Antibody Fv design against an interleukin-18-like protein

The target is the interleukin-18-like protein of Callorhinchus milii: MCEKPEDVWELRPVAFHDGVLWLEAQETSDLVPDCVEKNKEQALILQNSELQVLTVWQETADEIEGEFRYLNRRQINAGEATFRLVSYKEAECSQNCGVTYADFPVSFVVDVDSKTYMVSCSKSNIIEFKEASVPQRIDGSQKHVVFYRRTVGSKYMRYESVLRPGWFLCTEKDGELHRLTLKHVSLDTDETVMFLNISK

Starting Fv (chains H: and L:, each numbered sequentially; target residues take no prefix): VH: EVQLVESGGVLVKPGGSLKLSCAASGFTISYRGMSWVRQTPEKRLEWVATISSKKGRKYYTDDVKGRFTVSRDNARNNLFLQMSHLRSEDTGIYYCSRDGRGYGGYFWGRGTTLTVSS VL: DIQMTQSPTSLSVSVGETVTITCRISENINKKLAWYQQKEGKSPQLLVYAADILEDGVPSRFSGSGSGTQYSLKINSLQSEDFGNYYCQHYKTDPVTFGGGTKVEIK

Every structure and binding outcome here comes from prediction, and nothing has been measured.

Trial 1. H:G33H/H:S52D/H:Y59T. H:G33 in CDR-H1 grazes E59, while in CDR-H2, H:S52 hydrogen-bonds to E63 and H:Y59 packs against and hydrogen-bonds to T60. The variant scores far below the starting design, which remains the parent. No reliable pose emerges, so new contacts cannot be assigned. An aspartate facing E63 could be repelled, and histidine may not fit where glycine sat.

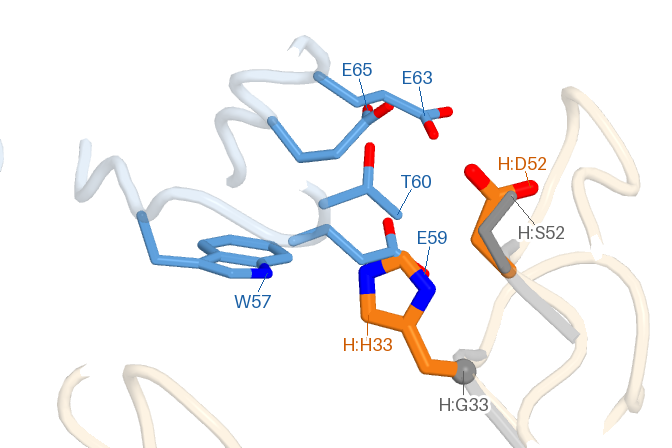
H:S52D and H:G33H overlaid on the parent's pose near W57, E59, T60, E63 and E65, with old side chains gray, new ones orange and target residues blue. These views use one predicted model apiece and draw its polar contacts as dashes; the discussion ignores those that don't recur across predictions.

Trial 2. H:G26Q/H:T28N/H:G102R. The CDR-H1 residues H:G26 and H:T28 lightly touch E176, and H:G102 in CDR-H3 brushes W57. The calculation strongly disfavors the set, and the parent stays. Again the pose is uncertain. Replacing the glycines may crowd the interface or restrict the loops.

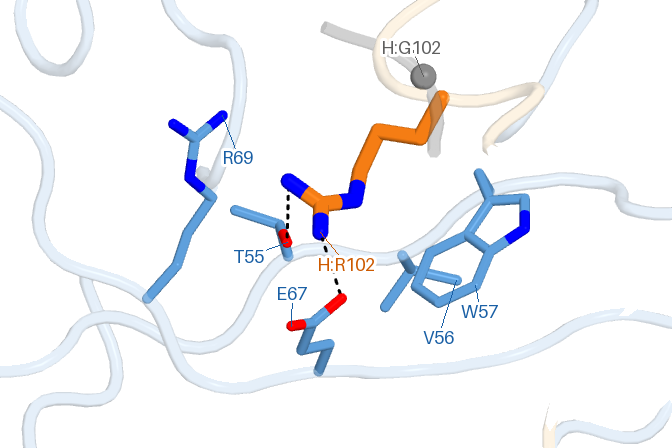
H:G102R beside T55, V56, W57, E67 and R69.

Trial 3. H:Y31H/H:D99L/H:G105D. H:Y31 in CDR-H1 hydrogen-bonds to D174 and packs against it and L177. In CDR-H3, H:D99 lies near the like-charged E59, and H:G105 has no stable contact. The modelled interface improves, making this the parent. H:H31 packs against and hydrogen-bonds to both D174 and R179, H:L99 rests on E59, and H:D105 finds no steady partner. Relief of charge repulsion and histidine's ability to donate and accept hydrogen bonds are both plausible contributors.

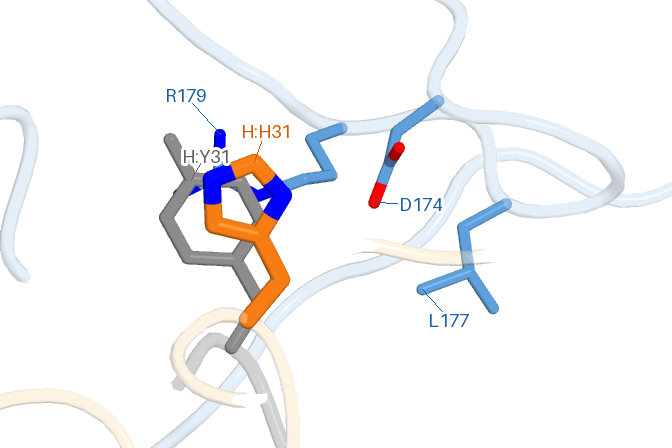
H:Y31H with D174, L177 and R179, the old binder overlaid on the new pose.

Trial 4. H:T28I/H:Y106M/L:E55Q. H:T28 now hydrogen-bonds to D174 through backbone and side chain, whereas H:Y106 (CDR-H3) and L:E55 (CDR-L2) make no lasting contact. The substitutions are predicted to stabilize the complex and are carried forward. H:I28 only skims D174 and G175, and the other new residues stay off the target. Elsewhere, H:H31 gains packing on L177 but loses its hydrogen bond to R179, and H:K54 packs against E65. These contacts do not clearly explain the gain.

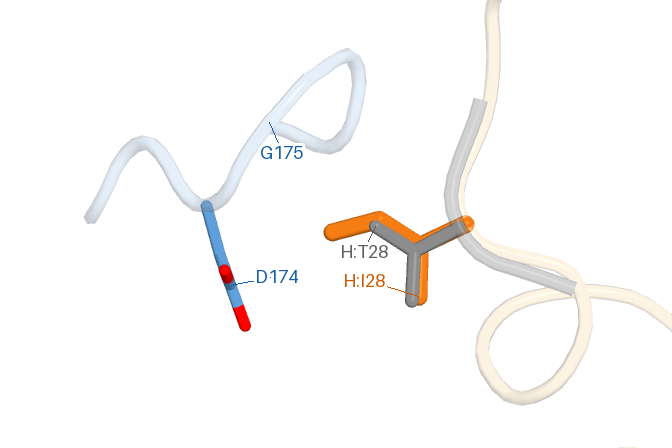
H:T28I near D174 and G175, the old binder overlaid on the new pose.

Trial 5. H:G33A/H:R57S/H:G100V. The H:G33 backbone hydrogen-bonds to E59, H:R57 in CDR-H2 forms a salt bridge with D62, and H:G100 in CDR-H3 just reaches W57. The variant scores above the parent and replaces it. In a shifted pose, H:A33 packs against E59, H:S57 hydrogen-bonds to D62, and H:V100 contacts W57 and L177. The CDR-H1 backbone also bonds to D174 and G175. Small nonpolar side chains probably fill space left by the glycines, though no substitution is tested alone.

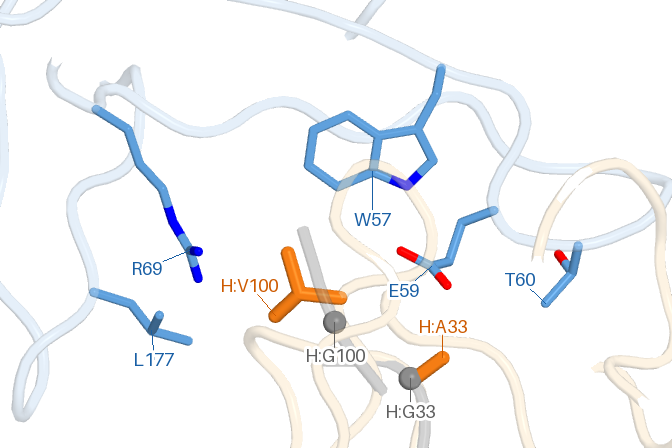
H:G100V and H:G33A among W57, E59, T60, R69 and L177, the old binder overlaid on the new pose.

Trial 6. H:I28T/H:R32L/L:I53V. H:I28 makes a backbone hydrogen bond to D174. H:R32 in CDR-H1 pairs with E67, bonds to the G66 backbone and packs on L177, while L:I53 in CDR-L2 touches Q75. The modelled interface deteriorates sharply, so the parent is kept. H:T28 adds a side-chain bond to D174, but H:L32 retains only L177 and L:V53 loses contact. Leucine's inability to replace arginine's polar interactions is a likely cost.

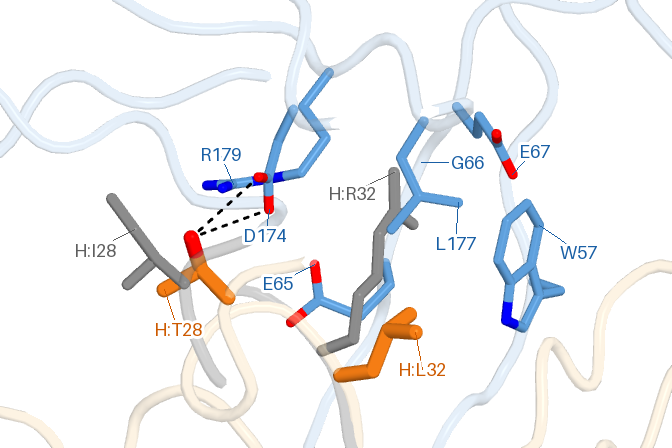
H:R32L and H:I28T with W57, E65, G66, E67, D174, L177 and R179.

Trial 7. H:S53N/H:K54N/H:Y103V. In CDR-H2, the backbones of H:S53 and H:K54 bond to E63, and the lysine also pairs with E65 and packs on I126 and E128. H:Y103 in CDR-H3 hydrogen-bonds to T55 and lies against W57, E67, R69 and L71. This combination is disfavored by the calculation and dropped. H:N53 bonds to E63 and E65, but H:N54 loses the salt bridge and H:V103 keeps only R69. The lost charge and aromatic surface probably outweigh the new bonds.

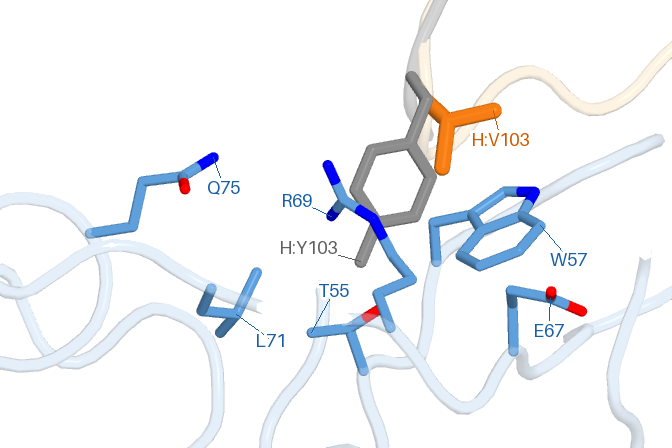
H:Y103V with T55, W57, E67, R69, L71 and Q75.

Trial 8. H:K55I/H:Y59F/H:R101P. H:K55 in CDR-H2 packs against and hydrogen-bonds to D62 and E63. H:Y59 covers T60 and A61 and bonds to D62, and H:R101 in CDR-H3 bonds to the backbones of Q58 and E59. The set is predicted to destabilize the complex greatly and is discarded. The pose moves, with H:I55 holding only E63, H:F59 only T60, and H:P101 scarcely reaching the target. Each replacement removes a hydrogen-bond donor, which may explain the decline.

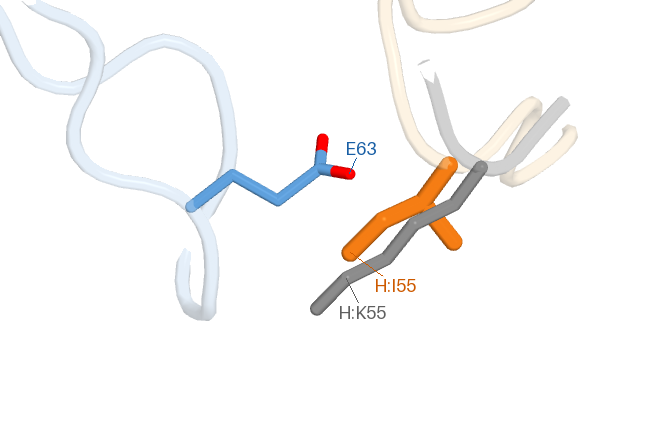
H:K55I beside E63, the old binder overlaid on the new pose.

Trial 9. H:H31N/H:R32Y/H:Y103K. H:H31 spans D174 and R179, H:R32 engages G66, E67 and L177, and H:Y103 covers the patch around W57. The parent stands, as the variant scores far below it. H:N31 preserves hydrogen bonding but loses packing, H:Y32 touches L177 and the D174 backbone without the E67 salt bridge, and H:K103 contacts only R69. Lysine seems a poor substitute for a broad ring, especially beside a positive residue.

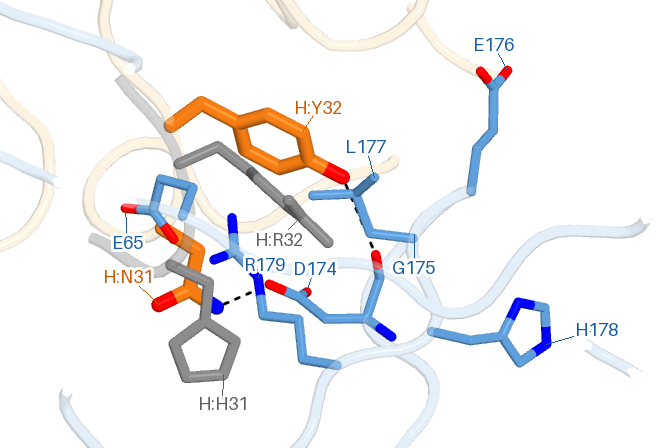
H:R32Y and H:H31N with E65, D174, G175, E176, L177, H178 and R179.

Trial 10. H:R98M/H:V100I/H:Y103R. Within CDR-H3, H:R98 pairs with E176 and packs on L177, H:V100 touches W57 and L177, and H:Y103 reaches from T55 to L71. The calculation disfavors these changes by a wide margin, leaving the parent in place. None of the new residues holds a steady contact. Even the conservative isoleucine disengages, perhaps because its altered neighbors no longer anchor the loop.

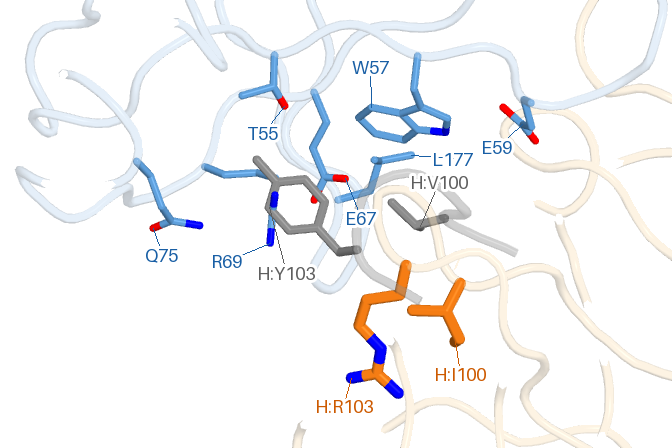
H:Y103R and H:V100I with T55, W57, E59, E67, R69, Q75 and L177.

Trial 11. H:Y59I/H:G102K/L:Y49T. H:Y59 contacts T60, A61 and D62, H:G102 brushes W57, and the framework residue L:Y49 grazes Q75. The modelled interface deteriorates, and the set is not kept. H:K102 packs on T55 and W57 and forms a salt bridge with E80, but H:I59 and L:T49 fall out of contact. Losing the tyrosines may cost more than the lysine supplies.

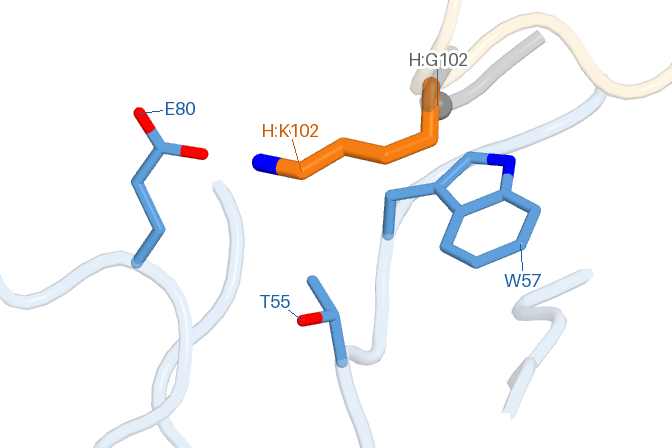
H:G102K with T55, W57 and E80.

Trial 12. H:K55R/H:R98Y/L:I53N. H:K55 lies against D62 and E63, H:R98 engages E176 and L177, and L:I53 rests on Q75. The variant scores below the parent and is set aside. H:R55 keeps just the backbone bond to E63, while H:Y98 and L:N53 have no stable partners. Positive charge alone appears insufficient at H:55, and the lost E176 salt bridge probably matters too.

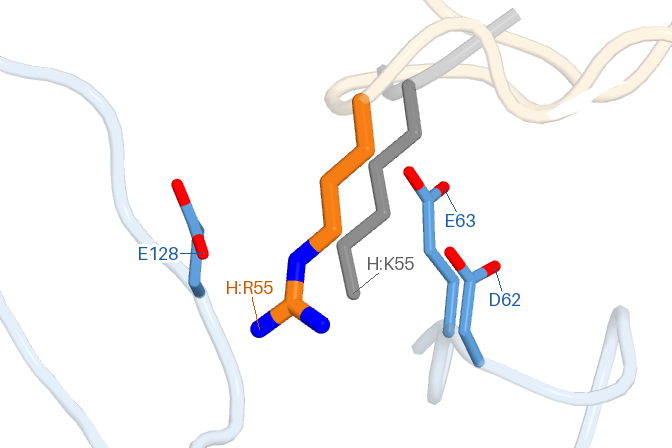
H:K55R near D62, E63 and E128.

Trial 13. H:S53A/H:R98Y/H:L99V. H:S53 bonds to E63 through its backbone, H:R98 pairs with E176, and H:L99 packs on E59. A large destabilization is predicted, so the parent is unchanged. H:A53 preserves the backbone bond, but H:Y98 hardly touches E176, H:V99 leaves E59, and neighboring H:V100 loses W57. The shorter, β-branched valine may unsettle a loop already missing its arginine.

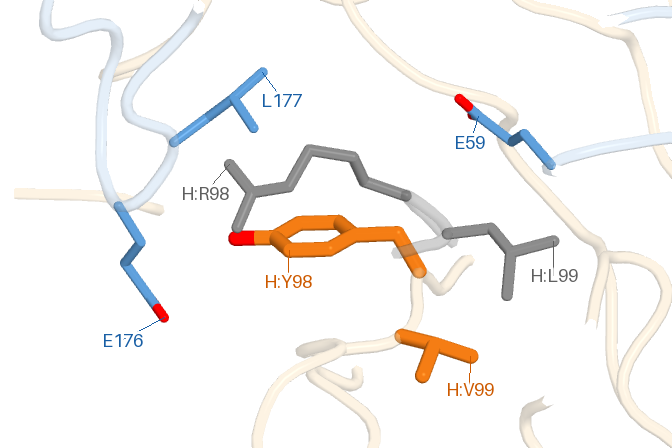
H:R98Y and H:L99V with E59, E176 and L177.

Trial 14. H:I28E/H:V100D/H:R101H. The H:I28 backbone bonds to D174, H:V100 packs on W57 and L177, and H:R101 bonds to the Q58 and E59 backbones. The modelled interface deteriorates severely, and the substitutions are dropped. In a shifted pose, the H:E28 backbone bonds to E176, H:D100 pairs with R69, and H:H101 packs on W57. Acids likely suit neither the acidic loop around D174 nor the nonpolar site at H:100.

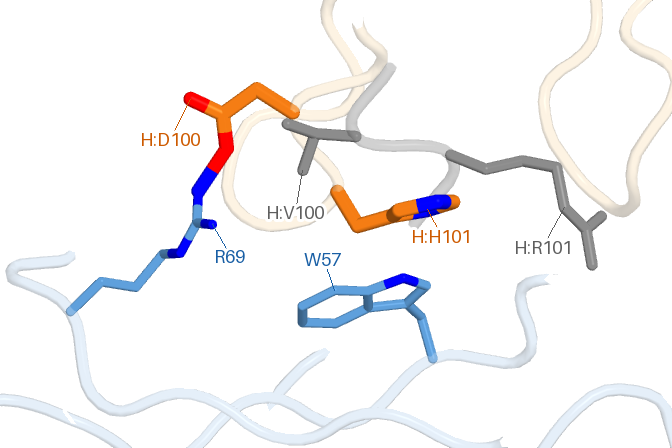
H:R101H and H:V100D with W57 and R69, the old binder overlaid on the new pose.

The best design comes from trial 5 and includes the substitutions of trials 3 and 4. It scores far above the start, with a confidently predicted interface.

Final sequence: VH: EVQLVESGGVLVKPGGSLKLSCAASGFIISHRAMSWVRQTPEKRLEWVATISSKKGSKYYTDDVKGRFTVSRDNARNNLFLQMSHLRSEDTGIYYCSRLVRGYGDMFWGRGTTLTVSS VL: DIQMTQSPTSLSVSVGETVTITCRISENINKKLAWYQQKEGKSPQLLVYAADILQDGVPSRFSGSGSGTQYSLKINSLQSEDFGNYYCQHYKTDPVTFGGGTKVEIK

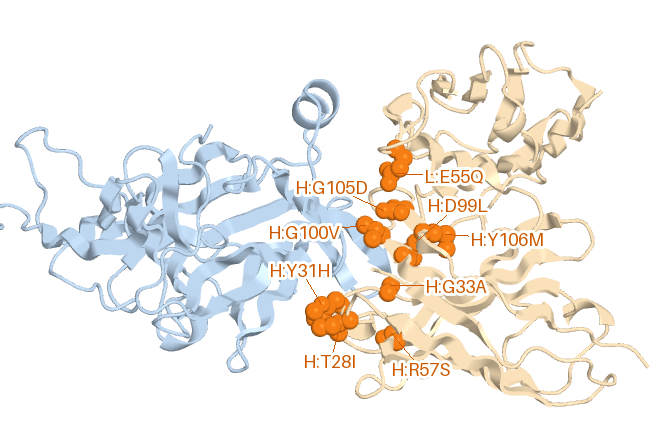
The final complex, with the target pale blue, the binder pale orange and side chains that differ from the start as orange spheres.

Because substitutions were always grouped, the preferences at single positions are inferences. The predictions favor a binder that meets this largely acidic surface with well-placed positive residues: H:R32 at E67, H:K54 at E65, H:K55 along D62 and E63, and H:R98 at E176. H:R101 adds hydrogen bonds to the Q58 and E59 backbones, and H:H31 bridges D174 and R179.

They also favor compact nonpolar side chains in the center, with H:A33 and H:L99 against E59 and H:V100 against W57 and L177. Tyrosine suits H:59 and H:103, where the ring packs and the hydroxyl bonds. At the edge, H:D105 pairs with R69, L:K32 with E80 and L:D52 with R74, while L:I53 packs on Q75. The calculations argue against placing acids near E59, E63 or D174, putting a bulky residue at H:33, and giving up the anchoring arginines or tyrosines, even when a variant gains a salt bridge elsewhere.